The target was a DUF1330 domain-containing protein from Alphaproteobacteria.

Target sequence: MSKKGYWMAMVEVTDPENYPLYIAANKAAFDKYGAKFLTRGGRSSSPEGPSGNRHVIIEFESYAVALACFHSPEYQAALKFRRLYSTSHFAIVEGA

Starting binder sequence: MSREERKKETAELMQNFFRDQLKEADDATLKDLIDFLKAIIKRLPISERLKELLLKRIGKMKDEKIRDSAIKLVEYAFEKYKNQ

This is the structural model for those sequences.
Amino acid sequence: MSKKGYWMAMVEVTDPENYPLYIAANKAAFDKYGAKFLTRGGRSSSPEGPSGNRHVIIEFESYAVALACFHSPEYQAALKFRRLYSTSHFAIVEGA
Amino acid sequence: MSREERKKETAELMQNFFRDQLKEADDATLKDLIDFLKAIIKRLPISERLKELLLKRIGKMKDEKIRDSAIKLVEYAFEKYKNQ
């Protein structure tokens, strides 16, 4: 069984009125690359320092696919909205 | 940033997003982009009659011309939004 790839984001939504535009804009990229949300802004606890107000974990079929989604023209276009309406700490990682 | 400035910036981002993405989208991506456009039209502060007309126009677009037609529709809709 091949190792999965993951996006991990600790997001601070700074413009909640417009952040849904980023969510809508990113759909094409996530559909194209087979993104599966494991978390998507659910309940959180930050026992050791601040971690943002929204937490996202997305699973892809491989690390290479997770990288390809991020660098795709589709996602890079959507990223402009994310940067305008939020800040984040973001990593792309390989699973076990 | 003022509400008016935010509206203009958002409209410009949307116009540029669709213009860039619709030109190069494959068929699967195009379907998602059209669904996104429909969702945005439903949210725009324009008359319900105009929303219905724009949504009907999208539903009648031919596949071979859908990209150009969608780009023109985006330009029109966001110019109306930008100017209220």

All structures and binding outcomes described here were computed, not measured.

The first variant made the changes T10A/Q21R in helix 1 of the starting binder, which served as the initial reference. T10 had formed a hydrogen bond with target Y85, while Q21 had hydrogen-bonded to the backbone of target P73 and rested against E74 and A77. The variant ranked lower than the reference. It could not be placed on the target with confidence, and although either change may have removed a useful hydrogen bond, their effects could not be separated.

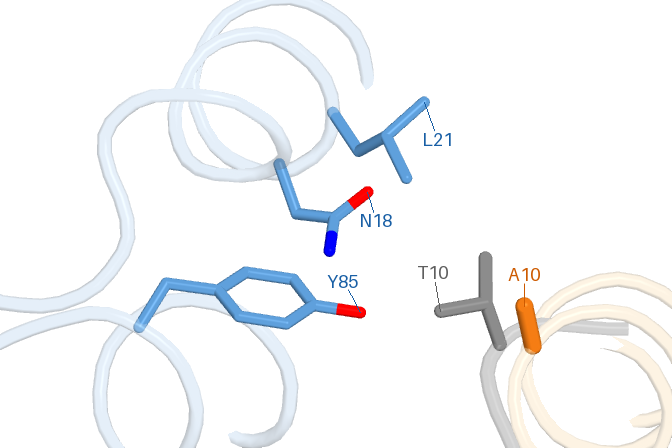
T10A is shown near target N18, L21 and Y85, with the variant laid onto the earlier design's pose, the old side chain in gray, the new one in orange and target residues in blue. Only one of the repeated predictions is pictured each time, with dashes for its possible hydrogen bonds; the description keeps to bonds found in a majority of the models.

T29N altered a helix 2 residue of the binder that had only grazed target A28 and K32. The change was predicted to diminish binding, and no reliable binding arrangement emerged. Asparagine is more polar than threonine and lacks its methyl group, but such light contacts offered little explanation for the result.

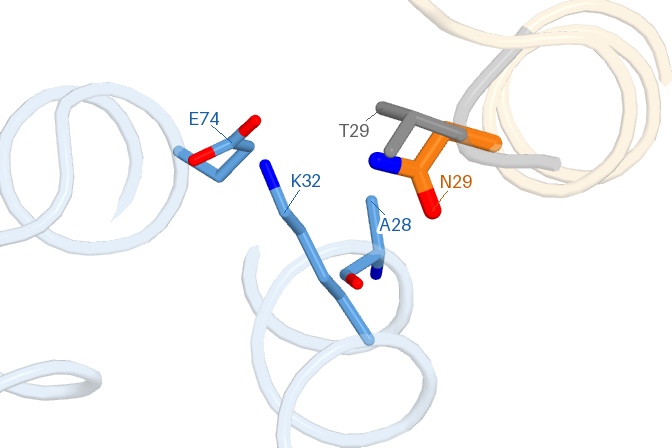
Binder change T29N is shown with target A28, K32 and E74.

F17Y/F36D replaced two aromatic residues of the binder. F17 in helix 1 had lain against target A25, A77 and F81, and F36 in helix 2 against target A24 and A25. The calculation disfavored the pair and left the geometry of the complex uncertain. A hydroxyl and a carboxylate are both costly to bury against nonpolar side chains, so either could have been responsible.

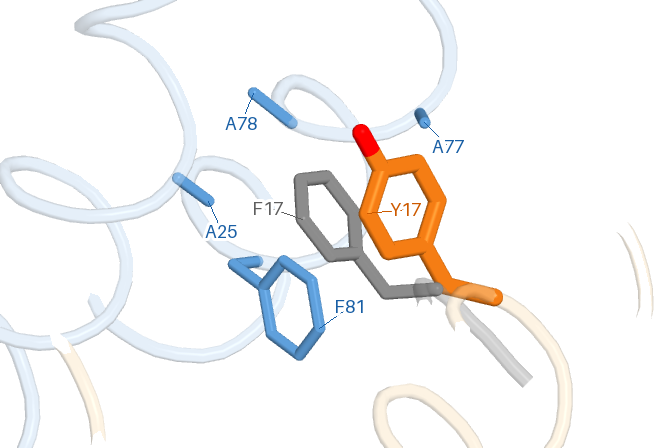
Binder change F17Y is shown among target A25, A77, A78 and F81.

A39V enlarged a helix 2 residue that had made no consistent contact with the target. This variant ranked far higher and became the reference. The valine itself only brushed target A24, but binder R43, one helical turn away, now hydrogen-bonded to target N18 and the backbone of E17 and lay against target L21. The added nonpolar bulk may have settled this part of the helix into a position from which the arginine could engage.

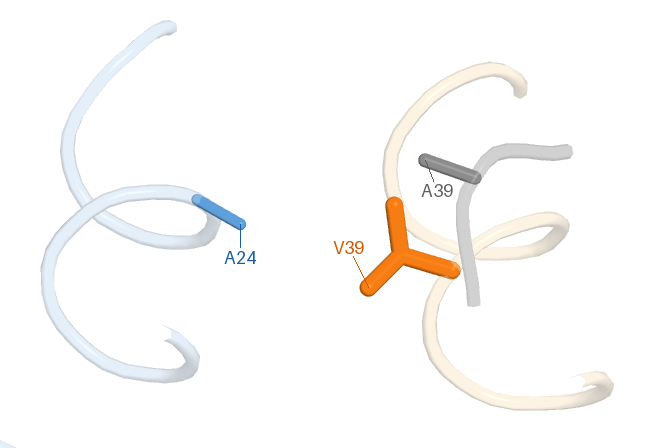
Binder change A39V is shown beside target A24.

With V39 carried forward, R43H exchanged the binder arginine that reached target E17, N18 and L21 for histidine. The change was predicted to be strongly deleterious, and the binder no longer had a well-defined position on the target. Histidine is shorter and mostly uncharged, so it probably could not both extend along target L21 and donate a hydrogen bond to the E17 backbone.

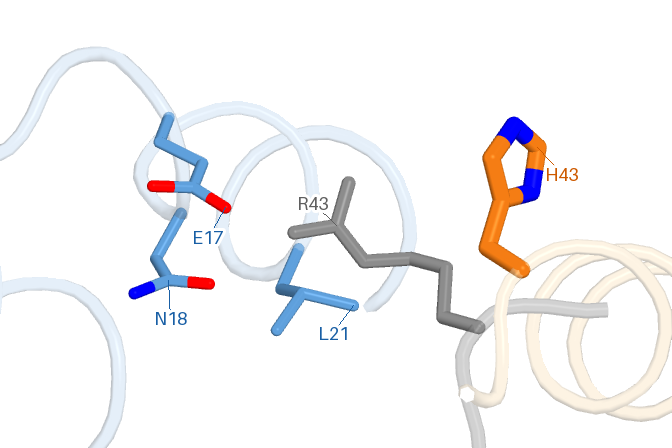
R43H is shown with target E17, N18 and L21, with the variant laid onto the earlier design's pose.

T29W put tryptophan at a helix 2 position where threonine lightly touched target A28, K32 and E74 in the reference. The variant ranked far lower, with no dependable model of the complex. The indole may have been too large for the site. Since the much smaller asparagine had also been disfavored, however, a preference for threonine's compact, branched shape fitted the results better than crowding alone.

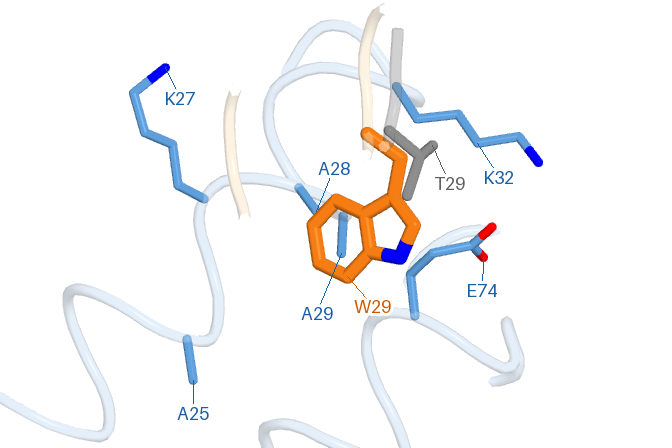
T29W is shown with target A25, K27, A28, A29, K32 and E74, with the variant superimposed on the earlier design's pose.

In F36L, leucine took the place of the binder ring that covered target A24 and A25. Predicted binding fell sharply, and the new contacts could not be assigned with confidence. Because leucine is also nonpolar, hydrophobicity alone appeared insufficient. Neighboring alanines leave a shallow patch on a helix, which a broad, flat ring may cover better than a branched side chain.

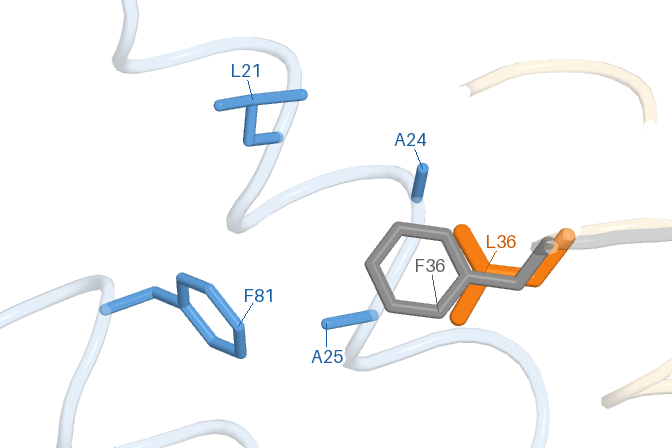
Binder change F36L is shown with target L21, A24, A25 and F81.

Q21K introduced a positive charge in helix 1, where the reference glutamine rested on target A77. The calculation strongly disfavored it and did not settle on a trustworthy complex. Lysine may have been a poor substitute for a neutral amide so close to a nonpolar surface. That reading also fitted the earlier variant containing Q21R, although arginine had not been tested alone.

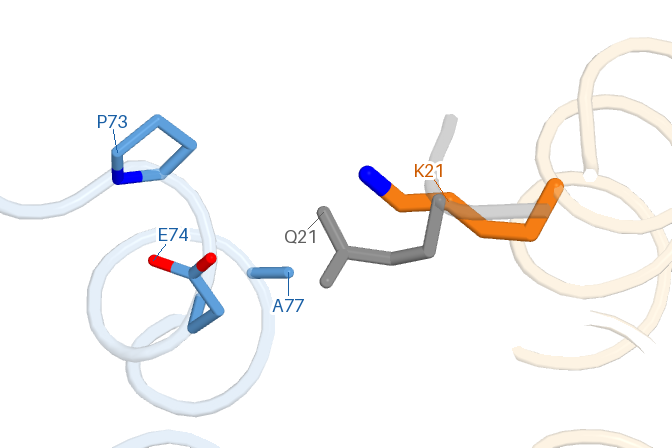
Binder change Q21K is shown near target P73, E74 and A77.

D32L removed a charge from helix 2. The aspartate had formed a salt bridge with target K27 and contacted target A28 and D31, despite sharing the negative charge of the latter. This variant ranked lower. Leucine retained the contacts with A28 and D31 but could not pair with K27, suggesting that the salt bridge was worth more than relief from the nearby repulsion.

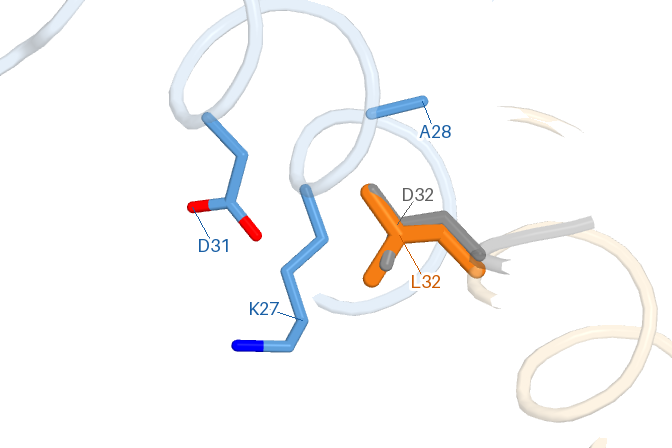
Binder change D32L is shown with target K27, A28 and D31.

D26N neutralized a binder loop residue that had made glancing contact with target K32. The change was predicted to be deleterious. Asparagine kept no persistent contact with the target, and since the two side chains are similar in size, the loss of a weak attraction to the lysine was a plausible cause.

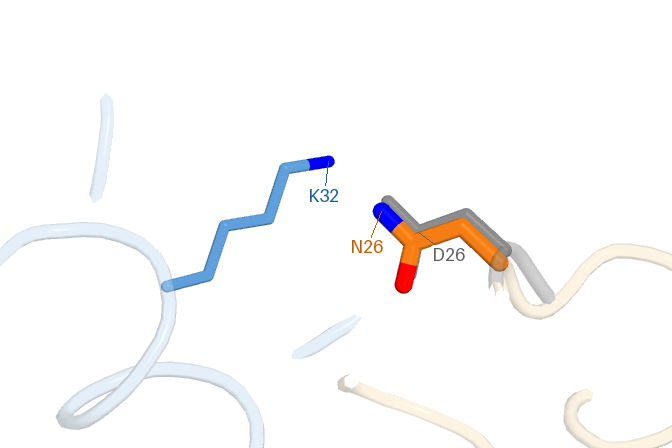
Binder change D26N is shown beside target K32.

T10F substituted phenylalanine for the helix 1 threonine that hydrogen-bonded to target Y85. It ranked far below the reference and yielded no convincing placement of the binder. Phenylalanine, like the alanine tried earlier alongside Q21R, lacks a hydroxyl. Both results were consistent with a need for that hydrogen bond, and the ring may also have crowded the site.

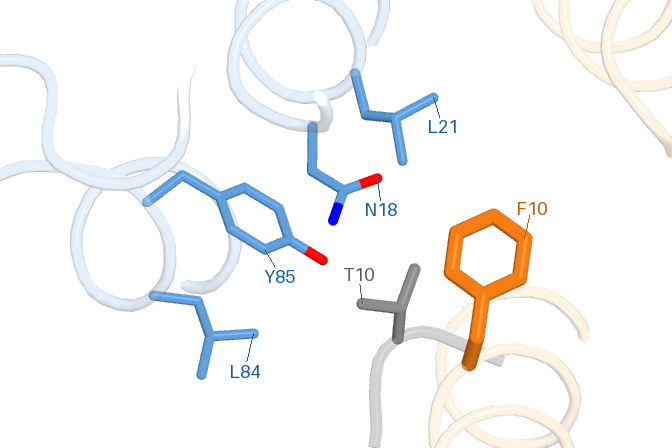
Binder change T10F is shown among target N18, L21, L84 and Y85.

R43F returned to the helix 2 arginine, which lay along target L21 and hydrogen-bonded to target N18 and the E17 backbone. The calculation heavily disfavored this variant, and its contacts remained uncertain. A phenyl ring could in principle rest on leucine but cannot donate those hydrogen bonds. Together with R43H, the result suggested that the site called for arginine's long, flexible stem and polar tip.

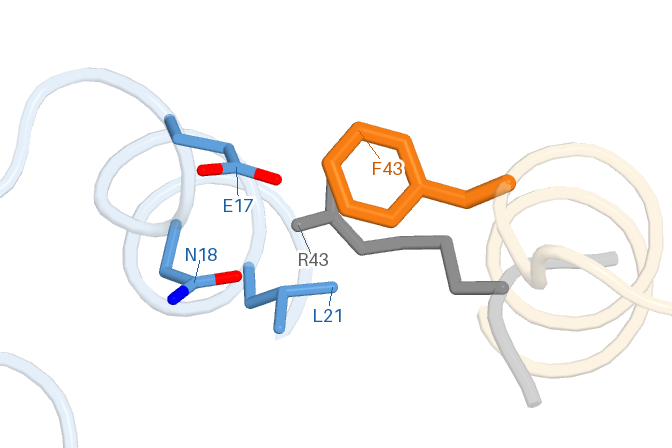
Binder change R43F is shown with target E17, N18 and L21.

F36V placed a small branched residue where the binder's phenylalanine met target A24 and A25. It was predicted to diminish binding greatly, and the mode of binding was unresolved. As with leucine, the likely cost was the loss of the ring's reach and flat surface over the alanines.

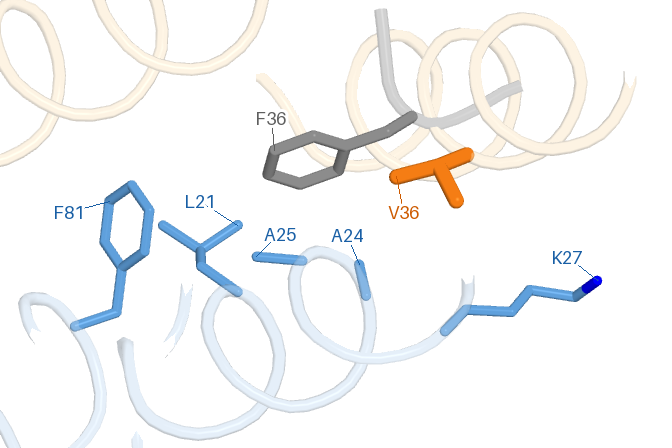
Binder change F36V is shown with target L21, A24, A25, K27 and F81.

N16E added a negative charge to helix 1, at a position where asparagine had no lasting contact with the target. The change was predicted to boost binding, and the variant became the reference, carrying both E16 and V39. The glutamate formed a salt bridge with target K80. Its extra length and its charge probably allowed it to engage a lysine that the shorter, neutral amide had not.

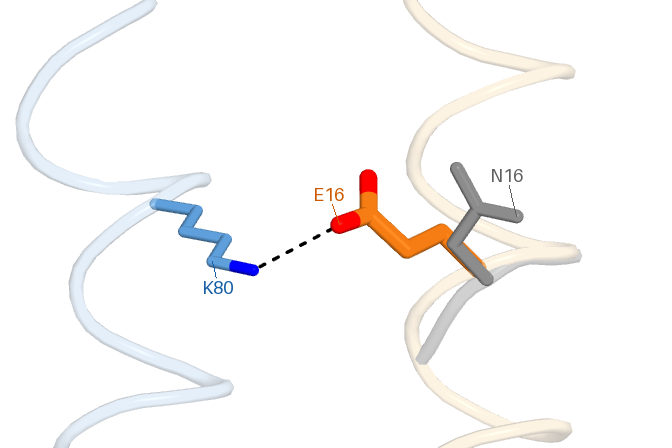
Binder change N16E is shown beside target K80.

E24N replaced a binder loop glutamate that made no regular contact with the target. The variant ranked far lower. Asparagine made no such contact either, but elsewhere binder R3 lost a salt bridge with target E17, and binder F36 lost the contact it had in the reference with target F81. An altered loop may have shifted the helices, although nothing at the changed position itself explained so large an effect.

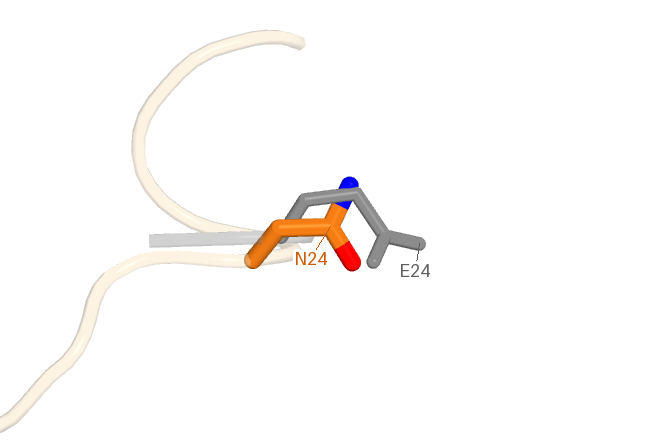
Binder change E24N is shown, with no target residue near enough to be drawn.

F36L/V39L placed leucines on successive turns of helix 2. In the reference, F36 lay against target A24, A25 and F81, and V39 just reached target A24. The pair was predicted to be highly deleterious and gave no reliable structure of the complex. F36L alone had been strongly disfavored against an earlier reference and could have accounted for the result, so the effect of V39L remained unknown.

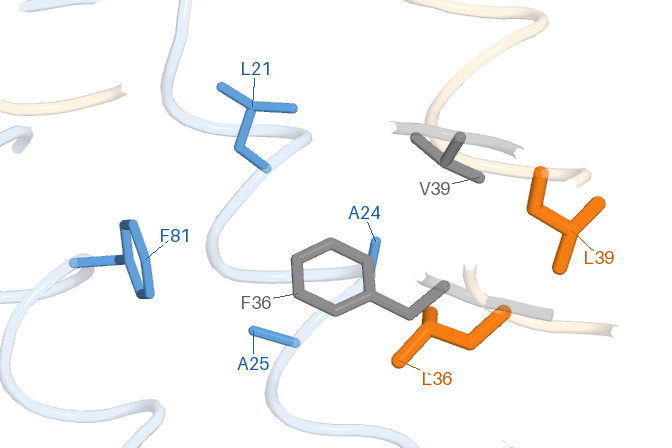
Binder changes F36L/V39L are shown with target L21, A24, A25 and F81.

V39A/R43M restored the starting alanine where valine grazed target A24, and put methionine in place of the arginine that contacted target L21 and hydrogen-bonded to the E17 backbone. This combination ranked far below the reference. Alanine had no consistent partner, methionine only skimmed L21, and binder F36 lost its contact with target F81. The changes appeared to undo the anchoring gained with A39V, though their separate shares could not be determined.

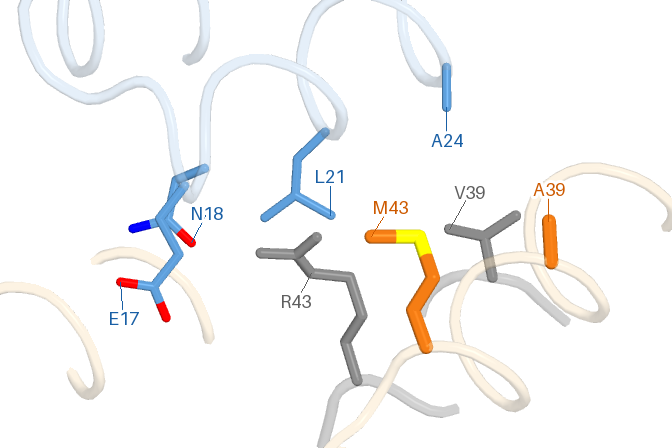
Binder changes V39A/R43M are shown with target E17, N18, L21 and A24.

I40V/D68E combined two conservative changes in the binder. I40 in helix 2 had lightly touched target L21, whereas D68 in helix 4 had no sustained contact with the target. The calculation favored the pair, and both were carried into the new reference. Neither new side chain contacted the target consistently, so the contacts did not explain the gain. Packing within the binder or glutamate's greater helix propensity may have contributed, but neither change was tested alone.

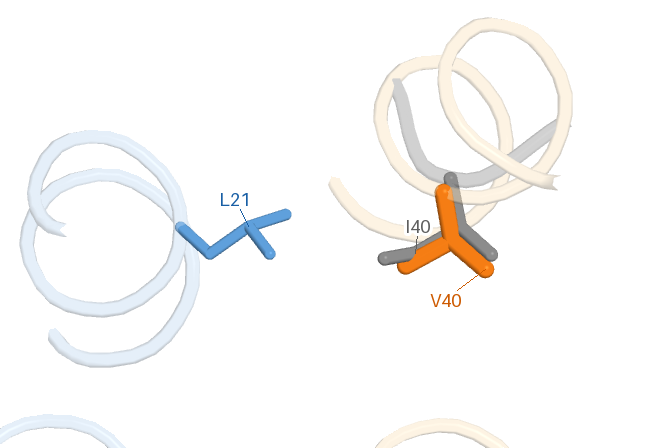
Binder change I40V is shown near target L21.

D32F/F36W enlarged two helix 2 residues. D32 had paired with target K27 and touched A28 and D31, while F36 had covered target A24, A25 and F81. The variant was predicted to diminish binding severely. F32 rested on K27 without a salt bridge, and W36 kept the two alanines but lost F81. Elsewhere, binder Q21 and R43 lost their hydrogen bonds to the backbones of target P73 and E17, respectively, and binder V39 lost contact with target A24. The added bulk may have displaced the binder, although the effect could not be assigned to one change.

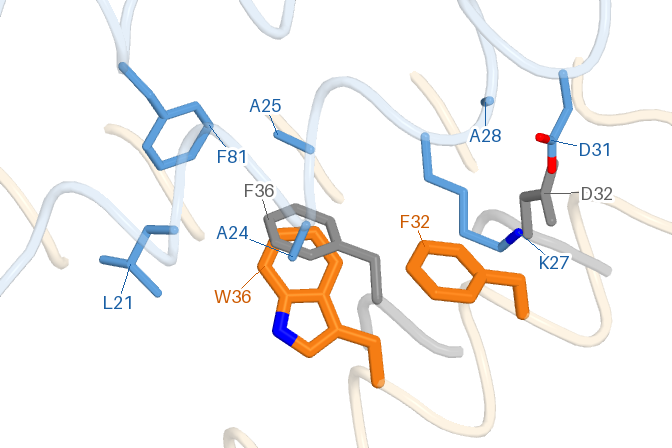
Binder changes D32F/F36W are shown with target L21, A24, A25, K27, A28, D31 and F81.

The best design overall carried N16E/A39V/I40V/D68E. It ranked far higher than the starting binder, and its interface was predicted with confidence.

Final binder sequence: MSREERKKETAELMQEFFRDQLKEADDATLKDLIDFLKVVIKRLPISERLKELLLKRIGKMKDEKIRESAIKLVEYAFEKYKNQ

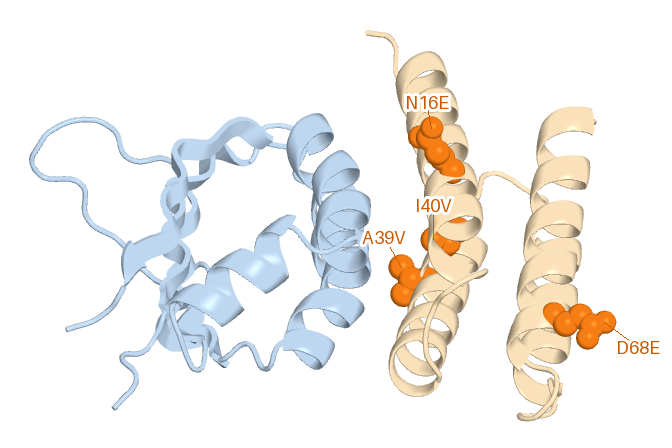
The whole final complex is shown with the target in pale blue, the binder in pale orange and the side chains that differ from the start as orange spheres.

Taken together, the predictions favored a binder that covered the target's shallow nonpolar surface with closely fitting side chains from two helices. In helix 1, binder L13, M14 and F17 gathered around target F81, although none was varied alone. In helix 2, phenylalanine was preferred at position 36, over target A24, A25 and F81, and valine was much preferred to alanine at position 39, beside target A24.

Around this center, the predictions favored specific polar partners: arginine at binder position 43 to span target L21 and reach the E17 backbone, threonine at 10 for target Y85, and neutral glutamine at 21 for the backbone of target P73. Acidic residues were favored near the target's lysines, at binder position 32 for K27, at 16 for K80 and possibly at 26 for K32, though the K80 salt bridge was not among the final model's contacts. Binder R6 paired with target D15 and binder E9 rested on target L84, but neither was tested. The changes to avoid, according to the calculation, were those that removed these polar partners, put a positive charge at binder position 21, shrank the ring at 36 or introduced bulky aromatics at 10 or 29. Binder E24 and T29 were also best retained, so having little contact with the target did not make a position free to change.